# Designing a minibinder for a bacterial nuclease domain protein

The target was a bacterial Phage-Barnase-EndoU-ColicinE5/D-RelE like nuclease 3 domain-containing protein.

Target sequence: MSQKYYLEAATPLGKKIHTTKSYWNYIVNRKHPEIKNQKHKAIETLTNPDTIKQSQVDEKVFLYYQKITDKYFCIVAKHLDVNGYIVTAYITKKLAKGKIIWQSQAKLSYSRQKRYNFFTNPV

Starting binder sequence: DEEEDEEEEDLDFMIYAFAQLTSYIKRKYGKLSPERLHELIDRIFENEELFEKFMSRVEEEYERQ

The predicted pose of the binder on its target:
């Protein structure tokens, strides 16, 4: 069954993010050739991100990250009402600036609470 | 350092361009439902010549700022 959109995924924030084939190809051809043939990874990053950050530039823009080996796959989406649109996508060595607003439960388990208690609970 | 700055500027440009696109649509058609806004964006992005011309114009404007 063909889909209306080239790529569409529901995210943990309750948004459906999508794009068209022409716009995805624009990103690949003009901006980030490294994501060529990475539709499956984009869907996974939107559906099961490790971390979501809110952009410092536009409060409706969110960066979805998933770690891949030594790098991160990033999908940048603008959230509208219940839907959103891919702004750009790329592979990067580090997370962009912005506020972490969501993390996967597996990542939270590995993060562990830092040594918060040497300040607040002395014996 | 310089690689991080280029990534951030490219990201900032793409965010700017998307804001310009949505502003253009709102100026042309007025207030729209989210569904109608997405439909118009889809139409623009299905026309490669149109959106590439738009993106080129926006890039020129962005660099002049």
């Amino acid at each position: 069954m063909s889909q209306k959109y080239y790529l569409e995924a529901a995210t943990p924030l309750g948004k459906k993010i999508h794009t068209t084939k022409s716009y995805w190809n624009y990103i690949v051809n003009r901006k980030h050739p490294e994501i060529k043939n990475q539709k499956h990874k984009a869907i996974e990053t939107l559906t099961n991100p490790d971390t979501i950050k809110q952009s410092q530039v536009d409060e409706k823009v969110f960066l979805y990250y998933q770690k891949i080996t030594d790098k991160y796959f990033c999908i940048v989406a603008k959230h509208l009402d219940v839907n959103g649109y891919i702004v750009t996508a790329y592979i990067t060595k580090k997370l962009a600036k912005g506020k972490i607003i969501w993390q996967s439960q597996a990542k939270l388990s590995y993060s562990r609470q830092k040594r918060y208690n040497f300040f607040t609970n002395p014996v | 350092d310089e690689e991080e700055d280029e990534e951030e500027e490219d990201l900032d440009f793409m965010i700017y361009a998307f804001a310009q696109l949505t502003s253009y649509i709102k100026r042309k058609y007025g207030k729209l439902s989210p569904e109608r806004l997405h439909e118009l964006i889809d139409r623009i992005f299905e026309n490669e010549e149109l959106f590439e011309k738009f993106m080129s114009r926006v890039e020129e404007e962005y660099e002049r700022q």

Every statement about binding rests on a predicted interface score, and the structures too were computed rather than measured.

## Design 1: positions 3 and 4

Changing binder glutamate 3 to arginine and glutamate 4 to leucine left predicted affinity about the same. Position 3 had no stable target contact either way. Leu4 still touched target Lys94 but could not keep the salt bridge, and binder His38 lost contact with target Leu80. The starting design was retained.

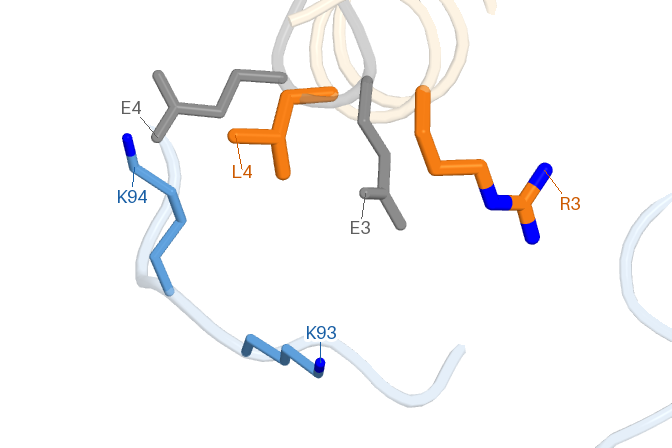
Glutamate 3 to arginine and glutamate 4 to leucine near target Lys93 and Lys94, with old side chains gray, new ones orange and target residues blue. Throughout, dashed lines are the polar contacts of just the one model drawn; the text counts only contacts that most of the models share.

## Design 2: positions 4, 38 and 45

Glutamate 4 to valine, histidine 38 to tyrosine and phenylalanine 45 to leucine together had a neutral predicted effect and were dropped. Val4 gave up the salt bridge to target Lys94, and Tyr38 traded target Leu80 for Tyr85. Leu45 still lay against target Tyr23 and Tyr85, though its backbone hydrogen bond to target Ser22 was gone.

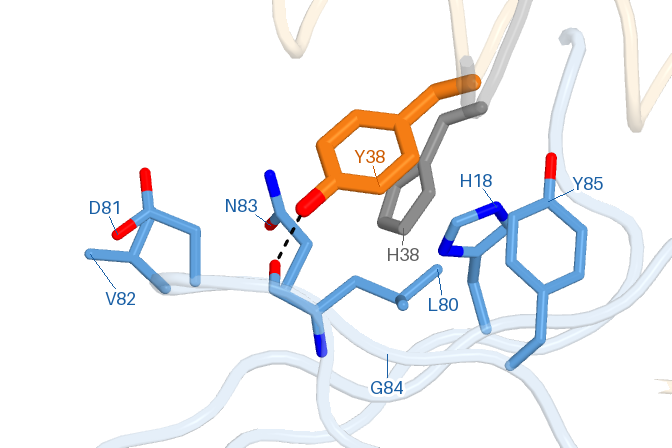
Histidine 38 to tyrosine, with target Leu80, Asp81, Asn83 and Tyr85.

## Design 3: position 4

With only glutamate 4 changed to aspartate, the binder was level with the start by the score. The shorter side chain touched target Lys94 without forming a salt bridge, suggesting that this bridge contributed little. Glutamate was kept.

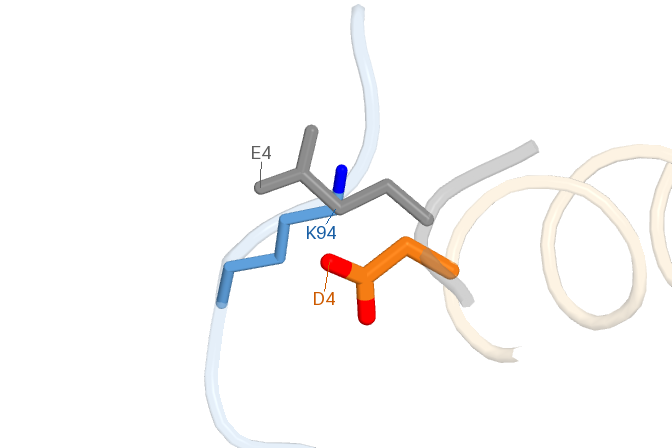
Glutamate 4 to aspartate beside target Lys94.

## Design 4: positions 15 and 52

Isoleucine 15 to leucine and glutamate 52 to glutamine made no clear difference to predicted affinity. Leu15 kept target Val61 but exchanged Val57 and Asp58 for Val87. Gln52 let go of target Tyr26 and Arg30, while binder Phe13 and Asp10 picked up those respective partners, perhaps compensating. Neither change was kept.

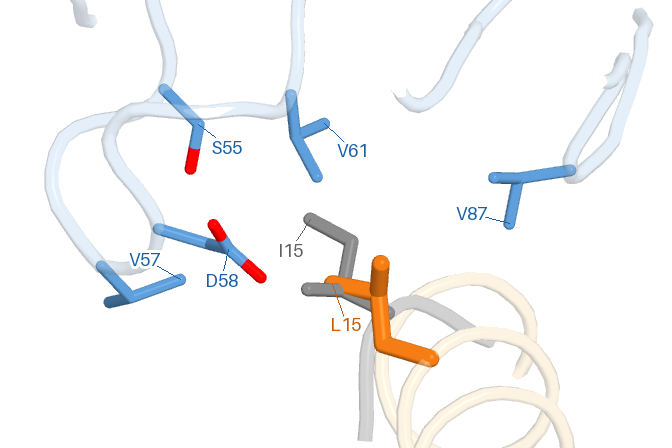
Isoleucine 15 to leucine among target Val57, Asp58, Val61 and Val87.

## Design 5: positions 7, 11 and 46

This design changed glutamate 7 to histidine, leucine 11 to lysine and glutamate 46 to aspartate. The predicted effect was neutral. His7 met target His32, Tyr90 and Thr92, where glutamate had only hydrogen-bonded to Thr92. Lys11 kept target Val76 and added Leu63, presumably through its hydrocarbon stem, while position 46 stayed peripheral. The start remained the best design so far.

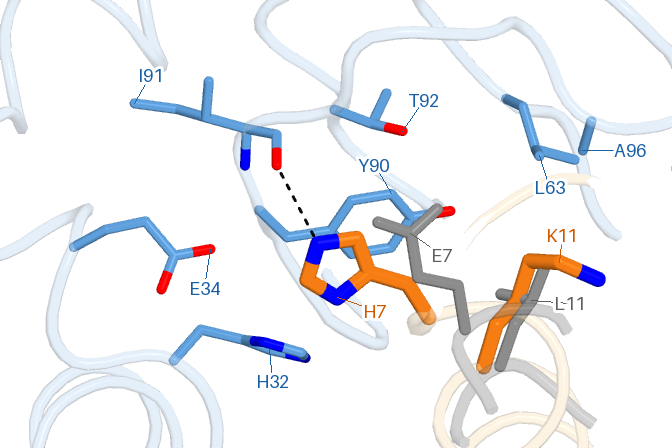
Glutamate 7 to histidine and leucine 11 to lysine, with target His32, Leu63, Tyr90 and Thr92.

## Design 6: positions 14, 15 and 42

After changes of methionine 14 to lysine, isoleucine 15 to histidine and aspartate 42 to isoleucine, predicted affinity decreased sharply, and the design was discarded. The binder could no longer be placed reliably. Polar side chains may have been poorly suited to target Val57, Val61 and Val87, and isoleucine could not reproduce the aspartate's hydrogen bonds to target Tyr5 and Tyr85. No single change could be blamed.

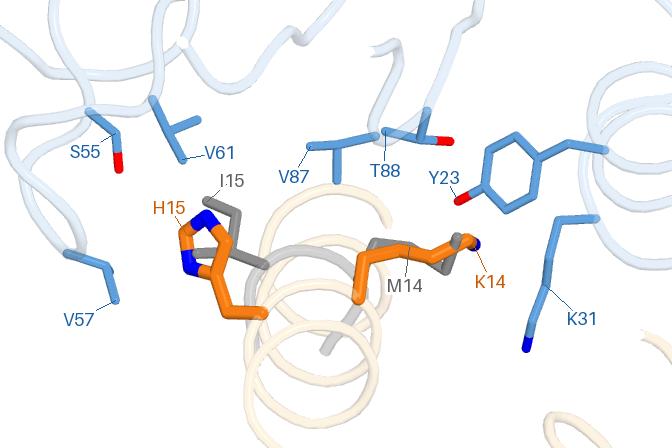
Methionine 14 to lysine and isoleucine 15 to histidine, with target Lys31, Val57, Val61 and Val87.

## Design 7: position 51

Phenylalanine 51 to leucine gave a design that was superior by the score. Leucine rested against target Tyr23 and Tyr26, as phenylalanine had. Elsewhere, binder Asp42 reached target Lys4, and binder Glu46 gained a backbone hydrogen bond to target Ser22. The smaller side chain may have let the neighbouring second helix settle more closely. This became the best design so far.

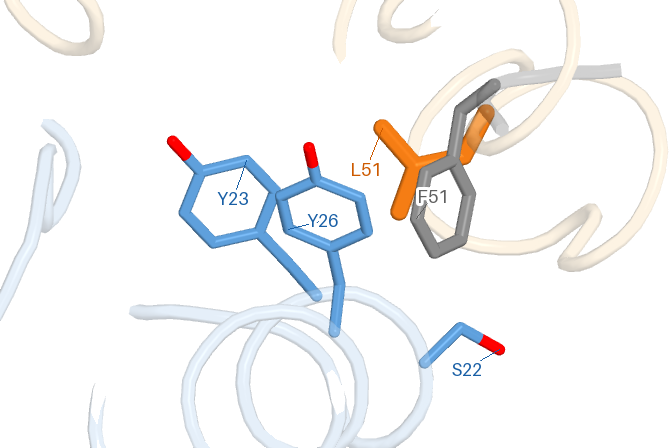
Phenylalanine 51 to leucine beside target Ser22, Tyr23 and Tyr26.

## Design 8: positions 14, 41 and 42

Methionine 14 to isoleucine, isoleucine 41 to lysine and aspartate 42 to phenylalanine had a strongly negative predicted effect and were rejected. No dependable binding arrangement emerged. Met14 had touched target Tyr26, Lys31, Val87 and Thr88, and Ile41 had leaned on target Tyr85. Asp42 had formed a salt bridge with target Lys4 and hydrogen bonds to Tyr5 and Tyr85. Disturbing any of these could have mattered.

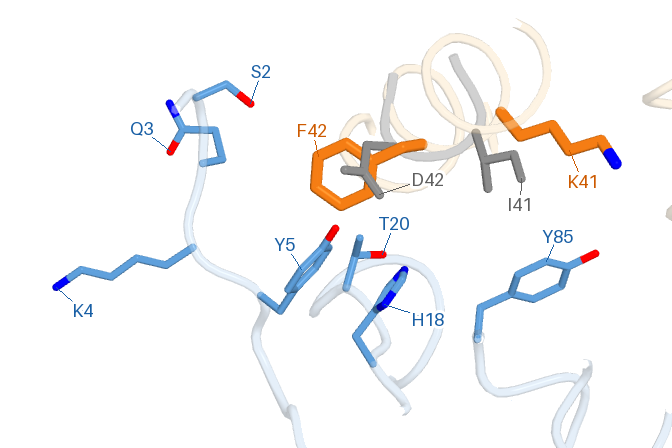
Isoleucine 41 to lysine and aspartate 42 to phenylalanine, with target Lys4, Tyr5, His18 and Tyr85.

## Design 9: positions 19, 45 and 48

Changing alanine 19 to tyrosine, phenylalanine 45 to methionine and glutamate 48 to asparagine left predicted affinity essentially unchanged. Positions 19 and 48 only grazed the target before and after. Met45 kept target Thr20 and Tyr23 but lost Tyr85, while binder Phe18 gained contact with target Tyr23. Design 7 was retained.

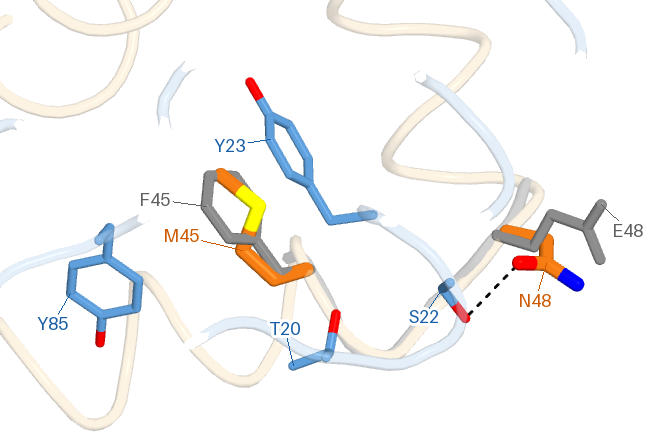
Phenylalanine 45 to methionine and glutamate 48 to asparagine, with target Thr20, Ser22, Tyr23 and Tyr85.

## Design 10: positions 11 and 52

Leucine 11 to isoleucine and glutamate 52 to proline produced a design comparable by the score, and it was set aside. Ile11 added target Tyr90 to the existing Val76 contact. Pro52 lost the salt bridge to target Arg30, but binder Asp10 took it over, possibly offsetting the loss as in design 4.

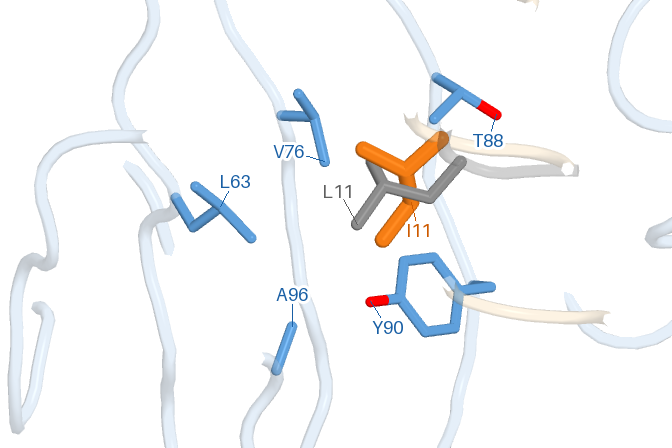
Leucine 11 to isoleucine among target Leu63, Val76 and Tyr90.

## Design 11: positions 19 and 45

With alanine 19 changed to asparagine and phenylalanine 45 to leucine, predicted affinity increased. The amide of Asn19 hydrogen-bonded to target Asp58 and Lys78, charged residues that alanine, and tyrosine in design 9, had hardly touched. Leu45 preserved the contacts with target Thr20, Tyr23 and Tyr85, and binder Asp42 gained a hydrogen bond to target His18. The new polar contacts were a plausible cause, though neither change was tested alone. Both were carried forward.

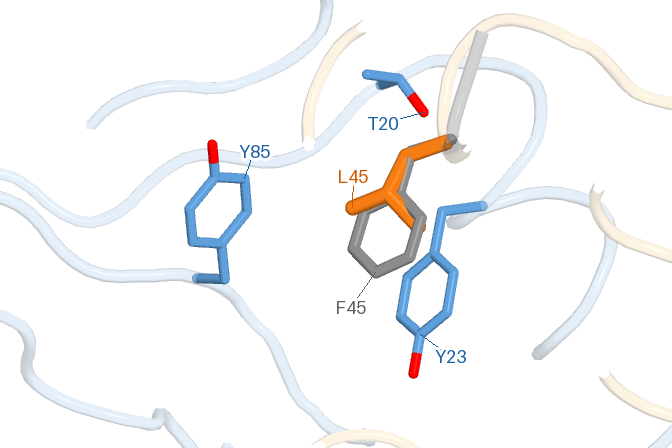
Phenylalanine 45 to leucine beside target Thr20, Tyr23 and Tyr85.

## Design 12: positions 22, 34 and 63

The changes were threonine 22 to isoleucine, proline 34 to lysine and glutamate 63 to arginine, and their predicted effect was positive. Threonine had made no lasting contact, whereas nonpolar Ile22 lay against target Lys78 and Leu80. Lys34 touched target Asp81 as proline had, binder His38 gained a hydrogen bond to that aspartate, and position 63 stayed clear of the target. Fuller coverage of this target loop may explain the gain, but the credit could not be divided. This became the best design so far.

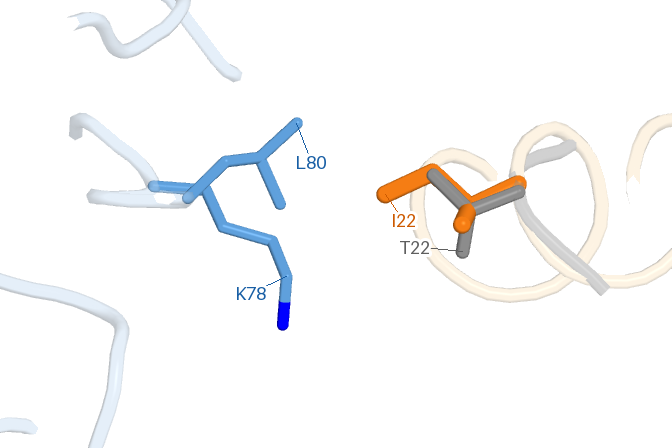
Threonine 22 to isoleucine beside target Lys78 and Leu80.

## Design 13: position 11

Leucine 11 to arginine had no appreciable predicted effect and was not adopted. Arg11 kept target Val76, reached Leu63 and hydrogen-bonded to Tyr90. As with lysine earlier, a long charged side chain seemed able to stand in for leucine, although the extra contacts brought no advantage.

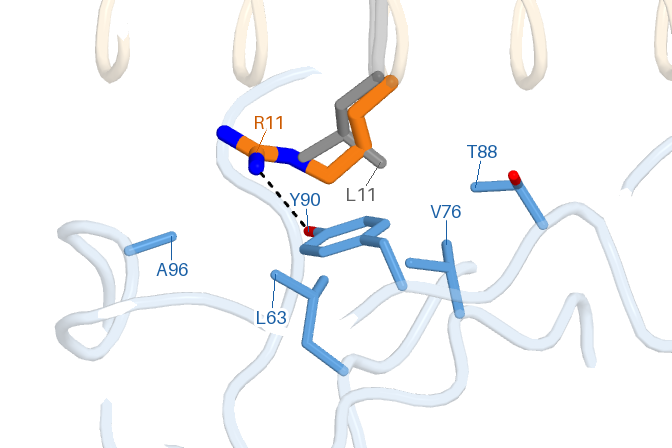
Leucine 11 to arginine among target Leu63, Val76 and Tyr90.

## Design 14: positions 15 and 45

Changing isoleucine 15 to phenylalanine and leucine 45 to valine made the binder inferior by the score to the best design so far. Phe15 exchanged target Asp58 for Val76, and Val45 lost target Tyr85 and a backbone hydrogen bond with Tyr23. Binder Ile22 and His38 also lost packing against target Leu80 and Tyr85, respectively. The bulky ring, the shorter valine or both may have shifted the fit. Neither was kept.

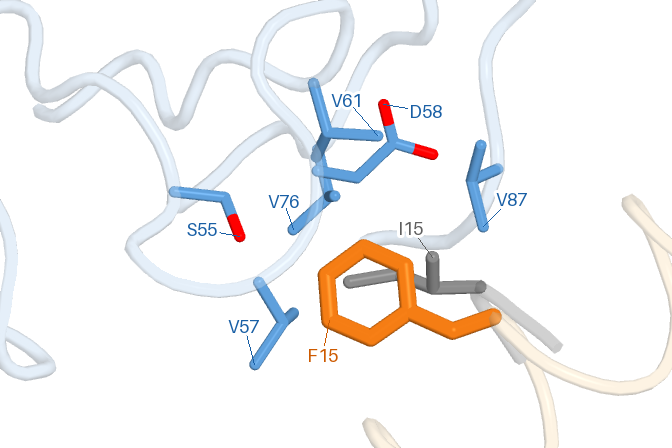
Isoleucine 15 to phenylalanine among target Val57, Asp58, Val61 and Val76.

## Design 15: positions 4, 13 and 55

Glutamate 4 to leucine, phenylalanine 13 to glycine and methionine 55 to proline greatly decreased predicted affinity and were discarded. Leu4 lost the salt bridge to target Lys94, but that had been tolerated in design 1. Gly13 lost contact with target Lys31, while Pro55 still touched target Tyr26. Glycine and proline both tend to destabilize helices, so a weakened binder fold was a possible cause.

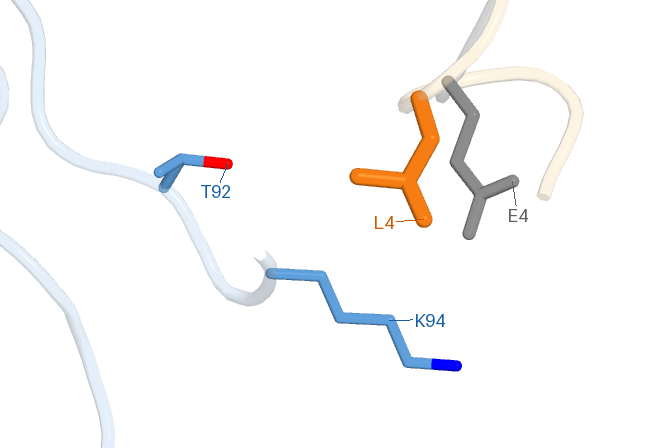
Glutamate 4 to leucine near target Thr92 and Lys94.

## Design 16: positions 11, 15 and 22

This design changed leucine 11 to serine, isoleucine 15 to phenylalanine and isoleucine 22 to tyrosine. It was far inferior by the score and was dropped. Small, polar Ser11 lost target Val76, Phe15 retained only target Val61, and Tyr22 only target Leu80. Hydrogen bonds from binder Asn19 to target Asp58 and from binder His38 to target Asp81 also disappeared. Together, the changes probably spoiled the fit of the first helix.

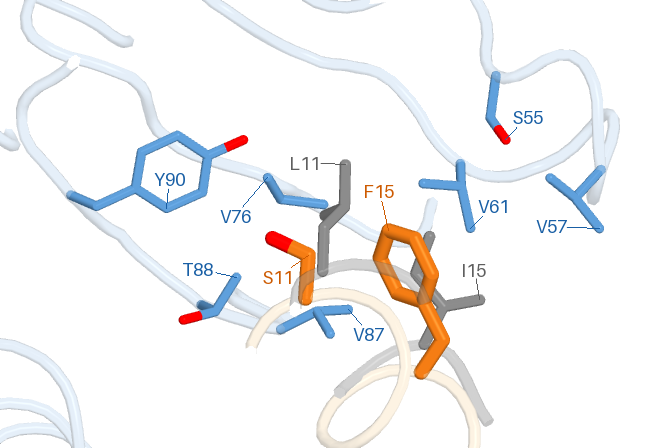
Leucine 11 to serine and isoleucine 15 to phenylalanine, with target Val61, Val76, Thr88 and Tyr90.

## Design 17: positions 12, 18 and 43

After changes of aspartate 12 to asparagine, phenylalanine 18 to methionine and arginine 43 to serine, predicted affinity held steady. Met18 met target Tyr23, Tyr85 and Val87 just as phenylalanine had, suggesting that a nonpolar side chain sufficed without a ring. Positions 12 and 43 made little or no target contact in either form. Design 12 was retained.

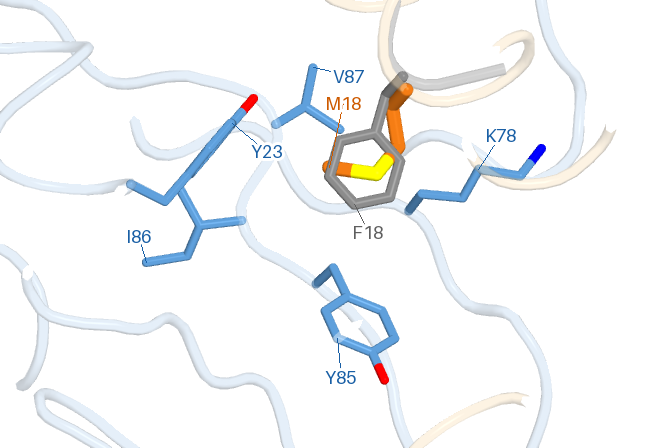
Phenylalanine 18 to methionine among target Tyr23, Tyr85 and Val87.

## Design 18: positions 4, 38 and 46

For glutamate 4 to glutamine, histidine 38 to leucine and glutamate 46 to glutamine, the combined predicted effect was neutral. Gln4 lost the salt bridge to target Lys94, and Leu38 kept target Asn83 and Tyr85 but released Leu80 and Asp81. Perhaps in compensation, binder Lys34 formed a salt bridge with target Asp81, and Gln46 hydrogen-bonded to the backbone of target Lys4. None of the changes was kept.

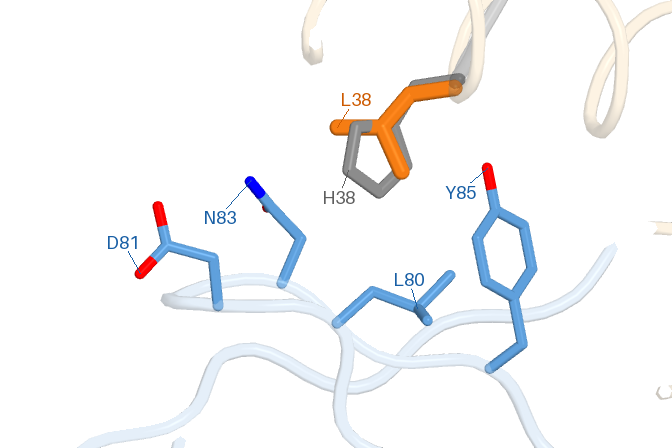
Histidine 38 to leucine, with target Leu80, Asp81, Asn83 and Tyr85.

## Design 19: position 56

Serine 56 to aspartate roughly matched the best design so far by the score and was not adopted. Serine had no persistent target contact, whereas Asp56 formed a salt bridge with target Arg30. The cost of drawing these charges out of water may have cancelled their attraction.

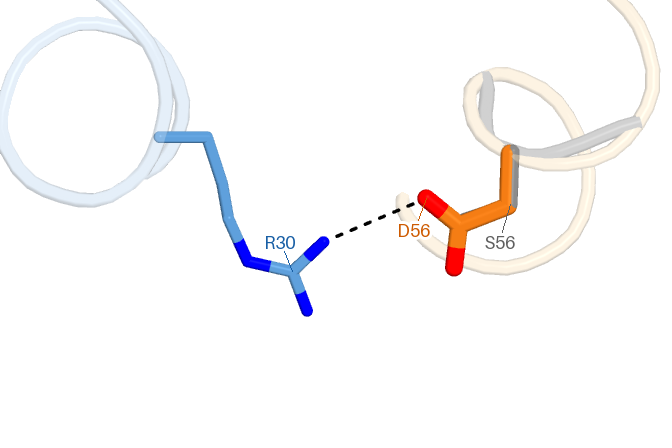
Serine 56 to aspartate beside target Arg30.

## The final design

Design 12 was the best overall and was far superior to the start by the score. It carried alanine 19 to asparagine, threonine 22 to isoleucine, proline 34 to lysine, phenylalanine 45 to leucine, phenylalanine 51 to leucine and glutamate 63 to arginine.

Final binder sequence: DEEEDEEEEDLDFMIYAFNQLISYIKRKYGKLSKERLHELIDRILENEELLEKFMSRVEEEYRRQ

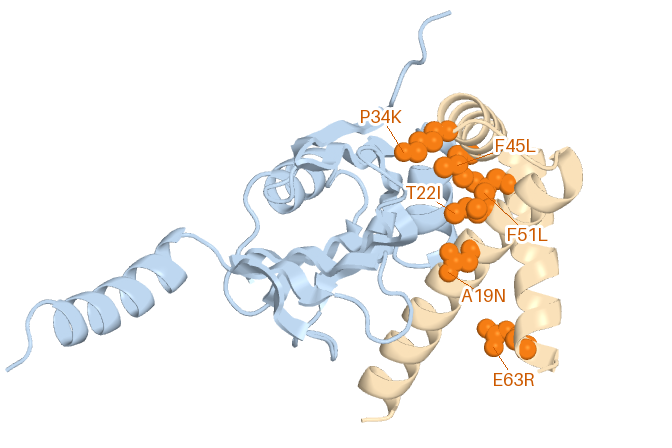
The whole final complex, with the target pale blue, the binder pale orange and side chains that differ from the start as orange spheres.

## What this target wants from a binder

The predictions favored a nonpolar face on the binder's first helix: Leu11 against target Val76, Met14 against target Val87 and Thr88, Ile15 against target Val57 and Val61, and Phe18 against target Tyr23, Tyr85 and Val87. Position 11 also accepted isoleucine or long charged side chains, position 15 leucine and position 18 methionine. Binder Ile41, Leu45, Leu51 and Met55 covered target Tyr23, Tyr26 and Tyr85, with leucine at 51 the only improvement isolated as a single change.

Around this core, the favored design had a small amide at 19 for target Asp58 and Lys78, an aliphatic side chain at 22 for target Lys78 and Leu80, and a hydrogen-bonding aspartate at 42 for target His18 and Tyr85. Individual salt bridges from binder positions 4, 52 and 56 appeared to matter little.

The predictions disfavored combinations that replaced binder Met14 and Asp42, put phenylalanine at 15 alongside smaller residues at 11 or 45, or introduced glycine at 13 with proline at 55. Each of these losses came from several changes at once, so the warnings apply most firmly to the combinations.